The target is a DUF3368 domain-containing protein from Verrucomicrobiota: MIVVADTSVILNLCCVQQAHLLPALFHEVWVPDQVRLEFERLSFHQPRFHGLLMPDWILIQPAAPVSAELASMPNLHAGETAALALALSGHADAVLMDEAAGRRAAQLLGVPAIGVLGVLLQARKMGLISAIKPVLQRLAVEAGFWLSPALVDSALRKCGET

The starting design is an 83-residue minibinder: PSKEEYLNSPDNAGLSMEERLEKYASFREEIDEQFKELVRKLRELIENGEEISEDFMDEIGELGDYTEEQKRELERLFREVNQ

Here is the predicted structure of the unmutated complex.
């Protein structure tokens, strides 16, 4: 499975030292050069991401053409637009994307989207981690990644963790 | 992202503060519409006595773009679905 990662998914997983789950779950992880630039800018400017380095197993790809349909979508970060363009032109299996506008755009374009919760659920199913709860707690505290506690409880119950 | 993070985003380099605020207002309108749709879907699950599906969990992203009031409402609805 080949995936194109958006900036926030990589930053959040790096922040809690779980980025290694991505190459364990996916055959290749691509990012467009715009996502690399955003990652570096955020790691420099944002205290919670300070000092984070983009993992060396990420395959940085040149910019792909942006279709008129994609260019017309409102409220996308440049990295989200670049990631969706790359996924479409490279025929990637999914995008790793958490933010609402990006996920909406992926849905409208017929590109599957996987968020951090989906990554953790797959990792647990494959036995790469024994529990998702501690990772979600660190994401909330350290990265500012918020999910409803009741939604987290539903996820824990379905995966048999509680 | 927070309002401050949104306004200071590298995506907004070269824009005036007035332009950034207009983009932020448009972004908030879209998030408010997505919030209403999510509330509608959760109320349907509650009415029908259904559980949150794996597909719903896989499709739901970070909820951090919602206001604190919106987050509290979502938490209330998720708790009700779990009953």

The site centers on a target loop, G144 to S148, and the helix that follows from P149. Beside them lies a charged patch containing target D98, R103 and R104. Every structure and binding outcome here comes from computation, and none has been measured. Each step is compared with the reference, the best design so far.

## Step 1: L63Y

Binder L63, in the loop after helix 3, rests against target W146 and L147 and shares a backbone hydrogen bond with W146. L63Y appears inconsequential for predicted binding, so the reference stays. Tyrosine loses that bond but lies against target W146 and S148, suggesting that another large, mostly nonpolar side chain can serve.

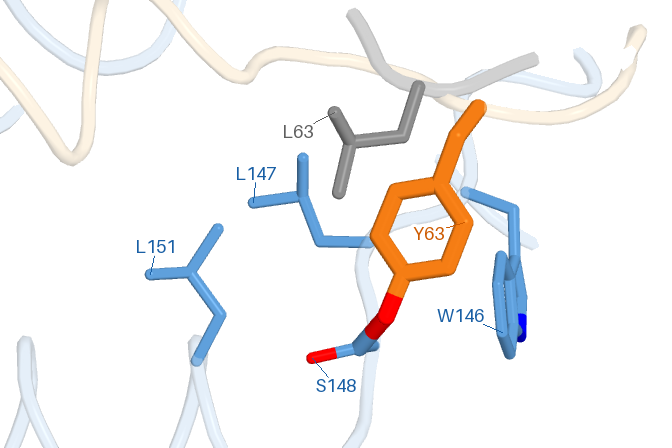
L63Y, with the old side chain gray, the new one orange, and target W146, L147, S148 and L151 blue. In every panel, a dashed line is a polar contact in that particular model; the description keeps to bonds found in a majority of the models.

## Step 2: E75S

Binder E75, on helix 4, touches target P149 and A150 and hydrogen-bonds to S148 and the A150 backbone. After E75S, the binder is predicted to hold on far more loosely than the reference. No reliable pose emerges, but serine probably cannot replace the carboxylate's hydrogen bonds.

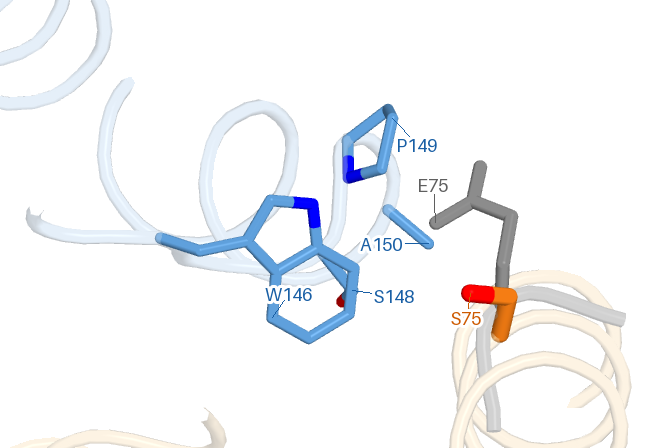
E75S beside target W146, S148, P149 and A150.

## Step 3: S26R/E62N

Binder S26, on helix 2, grazes target N75, while loop residue E62 contacts target D98 and F145. Introducing S26R/E62N is expected to raise binding, and the pair becomes the reference.

R26 still only grazes the target. N62 adds a hydrogen bond to the backbone of target W146, and binder E30 gains a salt bridge to target R104. Either could help, and neither mutation is tested alone.

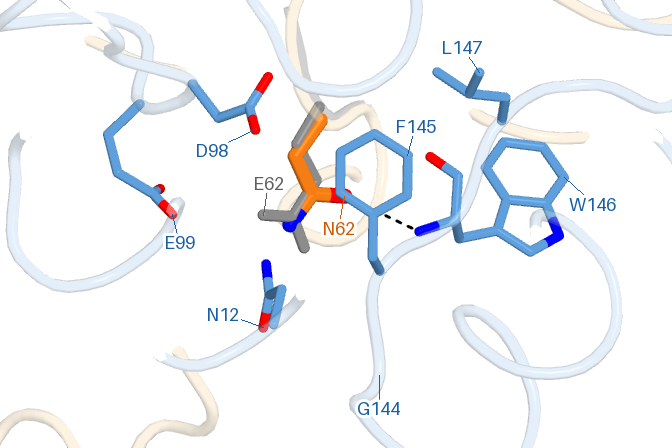
E62N among target D98, F145 and W146.

## Step 4: G61K

Binder loop residue G61 lightly brushes target D98, R103, F145 and L147. G61K appears severely detrimental to predicted binding, leaving no dependable pose. Lysine may not fit here, or the loop may need backbone angles that favor glycine.

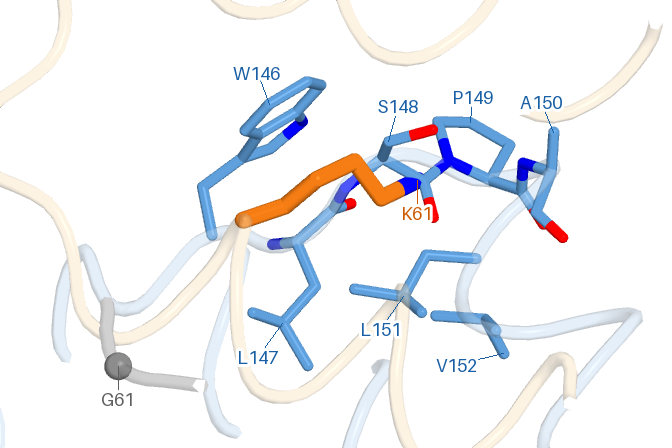
G61K laid onto the earlier pose, near target W146 through V152.

## Step 5: E75V

Binder E75 still bonds to target S148 and the A150 backbone. After E75V, the modelled grip is far looser than the reference's, and the binder cannot be placed with confidence. Valine's side chain cannot hydrogen-bond, which likely explains the loss.

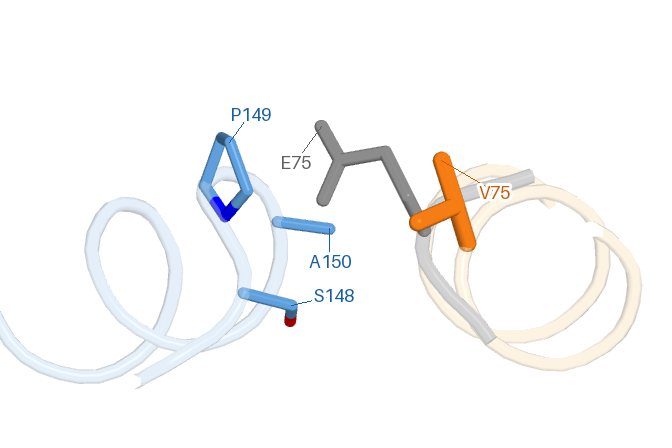
E75V next to target S148, P149 and A150.

## Step 6: I52R/R79E

Binder loop residue I52 touches target L151 and bonds through its backbone to target K158. On helix 4, binder R79 leans on target A150. Introducing I52R/R79E is predicted to lower binding sharply, with no trustworthy pose. Putting a charge against leucine could hurt, as could reversing the charge at 79, but the effects cannot be separated.

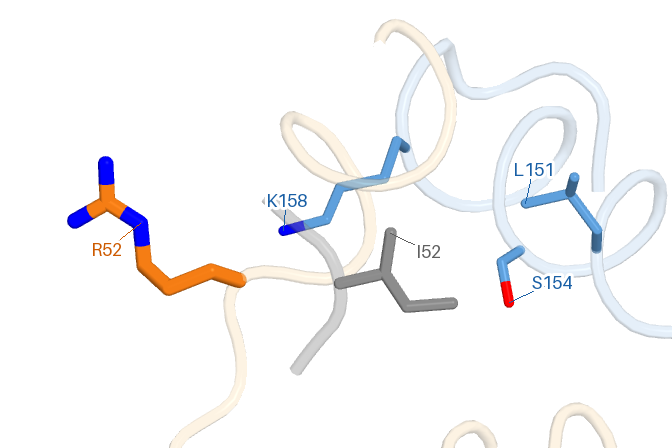
I52R laid onto the earlier pose, with target L151, S154 and K158.

## Step 7: N62D

Binder N62 contacts target D98 and F145 and bonds to the W146 backbone. N62D appears neutral for predicted binding, and asparagine stays. Aspartate keeps the same contacts, so size and shape may matter more here than charge.

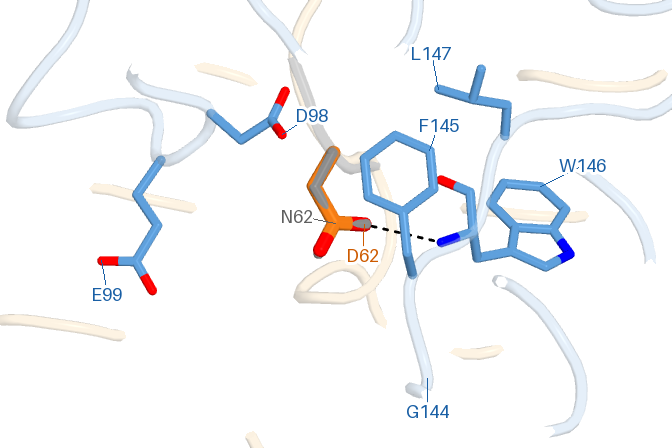
N62D with target D98, F145 and W146.

## Step 8: L63Q

Binder L63 lies against target W146 and L147. After L63Q, the computed hold is much weaker than the reference's, and no convincing pose remains. A polar amide is presumably a poor partner for these hydrophobic neighbors.

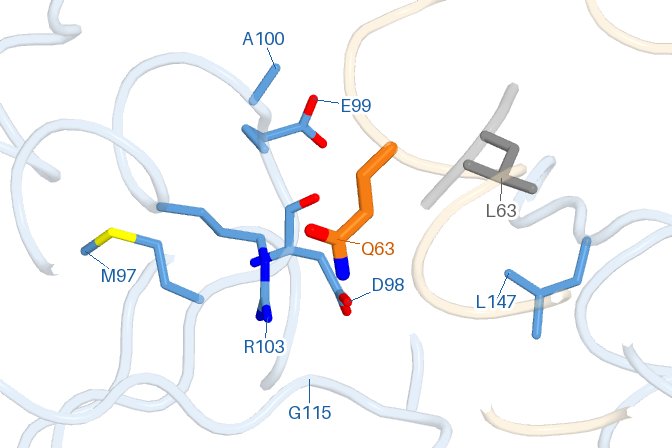
L63Q laid onto the earlier pose, near target D98, R103 and L147.

## Step 9: E5Q/N62V

Binder E5, on helix 1, touches target Q46 and forms a salt bridge with target R48, while binder N62 bonds to target W146. Introducing E5Q/N62V lowers predicted binding.

Q5 has no stable target contact. V62 still touches target D98 and F145 but loses its hydrogen bonds, and binder L63 loses its backbone bond too. Either the missing salt bridge or the loosened loop could be responsible.

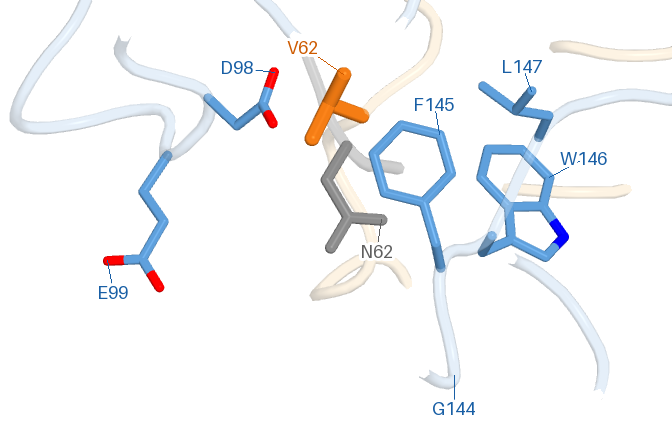
N62V beside target D98, F145 and W146.

## Step 10: G61I

Binder G61 sits close to target D98, R103, F145 and L147. G61I appears highly detrimental to modelled binding and yields no reliable pose. A hydrophobic side chain fares as poorly as a charged one, pointing to space or backbone shape as the constraint.

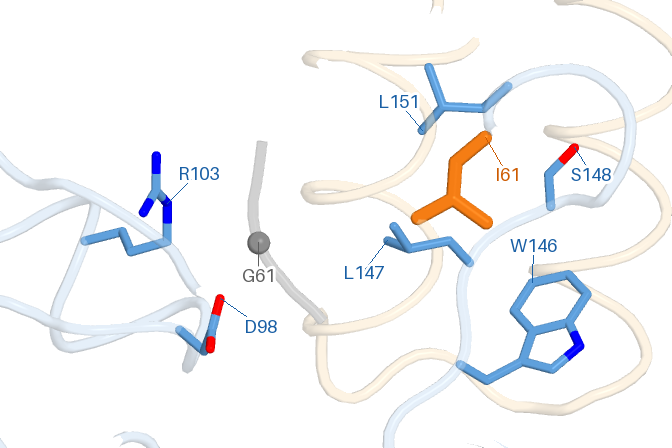
G61I laid onto the earlier pose, among target D98, R103, W146 and L147.

## Step 11: S9E/F78Y

Binder loop residue S9 makes no lasting target contact, while F78, on helix 4, covers target S148, A150 and L151. After S9E/F78Y, the binder is expected to hold on more loosely than the reference.

E9 stays unengaged and Y78 keeps the same partners, but binder E30 and R79 lose contacts with target R104 and A150, respectively. The added hydroxyl may suit this largely nonpolar patch poorly, though S9E could also contribute.

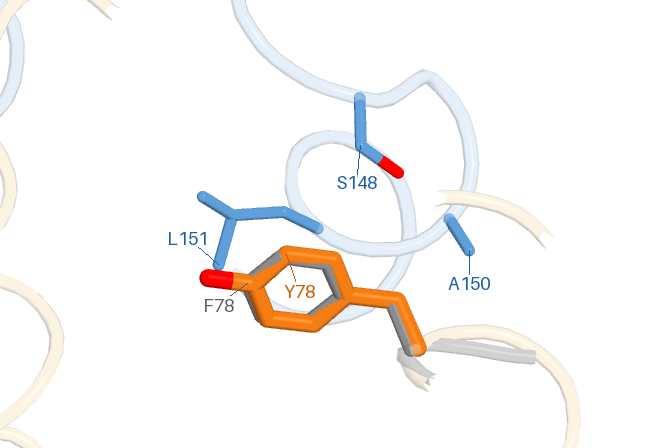
F78Y against target S148, A150 and L151.

## Step 12: E75Y

The carboxylate of binder E75 sits by target S148 and A150, where the target helix begins. Introducing E75Y is predicted to cut binding steeply, and the pose becomes uncertain. A bulky, neutral phenol seems unable to stand in for the acid.

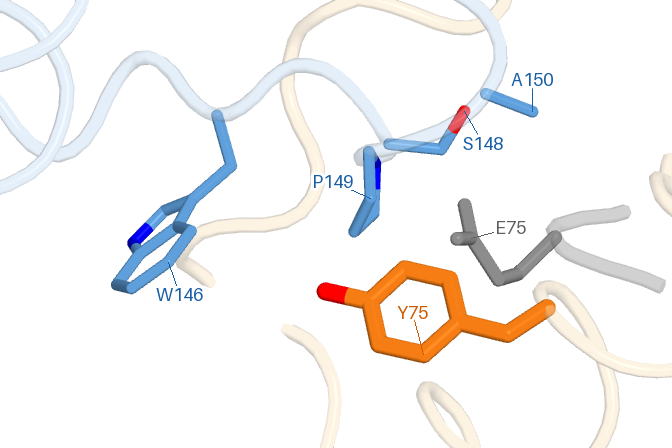
E75Y near target W146, S148, P149 and A150.

## Step 13: Y6D

Binder Y6, on helix 1, only skims target H77. Y6D appears detrimental to predicted binding. D6 brushes target Q46 and binder P1 picks up contacts, while bonds to target R103 and R104 disappear. The contacts at position 6 do not explain the result.

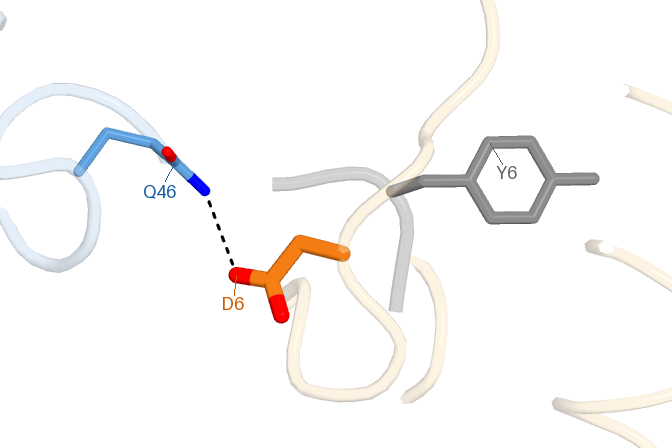
Y6D near target Q46, with the old binder laid onto the new pose.

## Step 14: D11N/N62Q

Binder loop residue D11 sits near the like charge of target E38 and bonds to the backbone of target A78. Binder N62 bonds to target D98 and W146. After D11N/N62Q, the predicted hold is looser than the reference's.

N11 now bonds to target R41, and Q62 keeps only its contact with target F145. Glutamine may be too long for asparagine's bonding geometry, although D11N may share the blame.

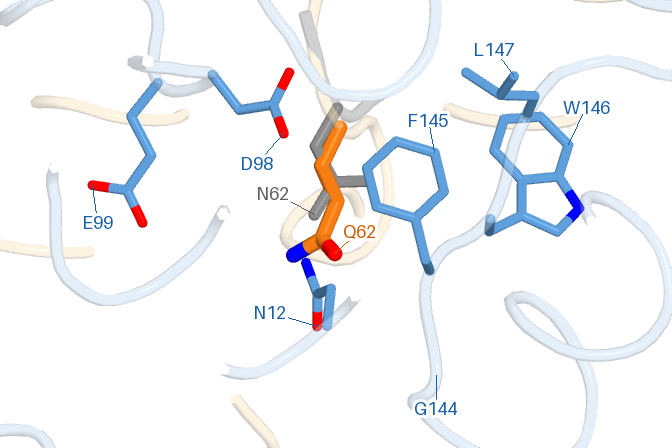
N62Q alongside target D98, F145 and W146.

## Step 15: E75D

Binder E75 touches target P149 and A150 while bonding to S148 and the A150 backbone. Introducing E75D raises predicted binding, making this the new reference.

D75 keeps both hydrogen bonds and now nestles against target S148. Elsewhere, binder E54 gains a salt bridge to target K125, while binder N62 loses its backbone bond to target D98. A carboxylate suits the exposed backbone NH groups at the start of a helix, and the shorter acid may meet them with less flexibility to give up.

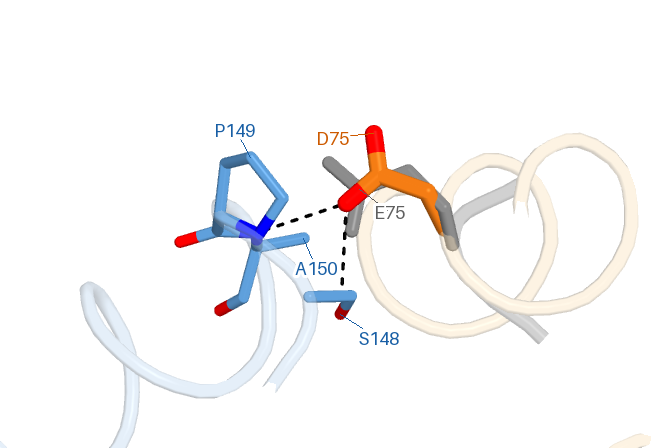
E75D with target S148, P149 and A150.

## Step 16: F78I

The ring of binder F78 rests on target S148, A150 and L151. F78I appears beneficial to predicted binding and joins the reference. Isoleucine touches only target A150 and L151, and binder L63 loses contact with target L147. A compact aliphatic side chain may fit better, though the contacts alone do not show why.

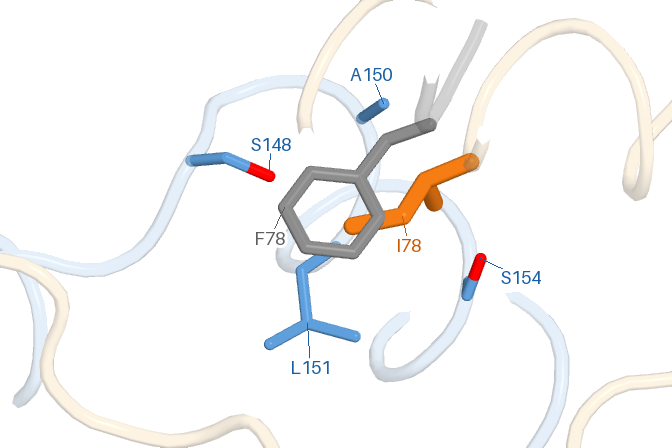
F78I facing target S148, A150, L151 and S154.

## Step 17: L63H

Binder L63 still lies against target W146 and bonds to its backbone. After L63H, the binder is predicted to hold on more loosely than the reference. Histidine loses the bond and scarcely reaches that tryptophan. Since tyrosine also loses the bond in step 1 without a clear penalty, poorer packing is the likelier cause.

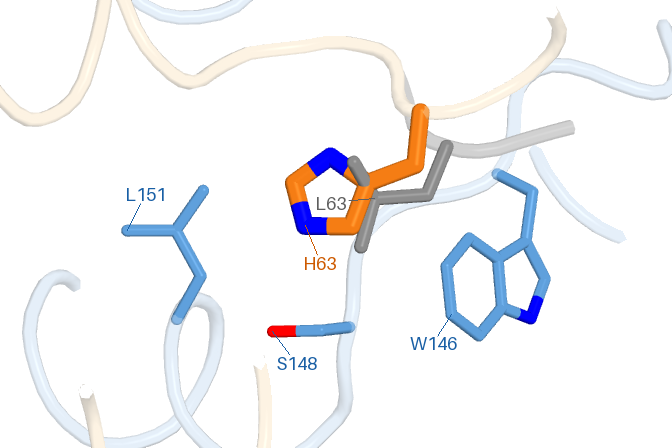
L63H beside target W146, S148 and L151.

## What the predictions favor

The best design carries S26R/E62N/E75D/F78I and is predicted to bind far better than the start, with a confidently modelled interface: PSKEEYLNSPDNAGLSMEERLEKYARFREEIDEQFKELVRKLRELIENGEEISEDFMDEIGNLGDYTEEQKRELDRLIREVNQ

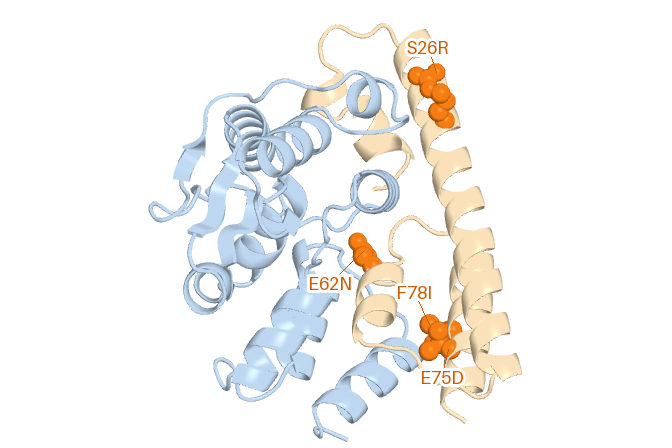
The final complex, with the target pale blue, the binder pale orange and the side chains that differ from the start as orange spheres.

On binder helix 4, the predictions favor an acid at 75, preferably aspartate, to meet target S148 and the A150 backbone. Position 78 does best with a compact hydrophobe against target A150 and L151, with binder M57 and I60 also covering that leucine. Salt bridges from binder E30, E51, E54, D58 and R79 surround this core, though their individual value is untested.

In the binder loop, the predictions favor glycine at 61, a short polar residue such as asparagine or aspartate at 62, and leucine or tyrosine at 63 against target W146. They argue against bulk at 61, glutamine or histidine at 63, losing the acid at 75, and aspartate at 6. Valine or glutamine at 62, tyrosine at 78 and the charge changes at 52 and 79 also look unfavorable, but that evidence comes only from paired mutations.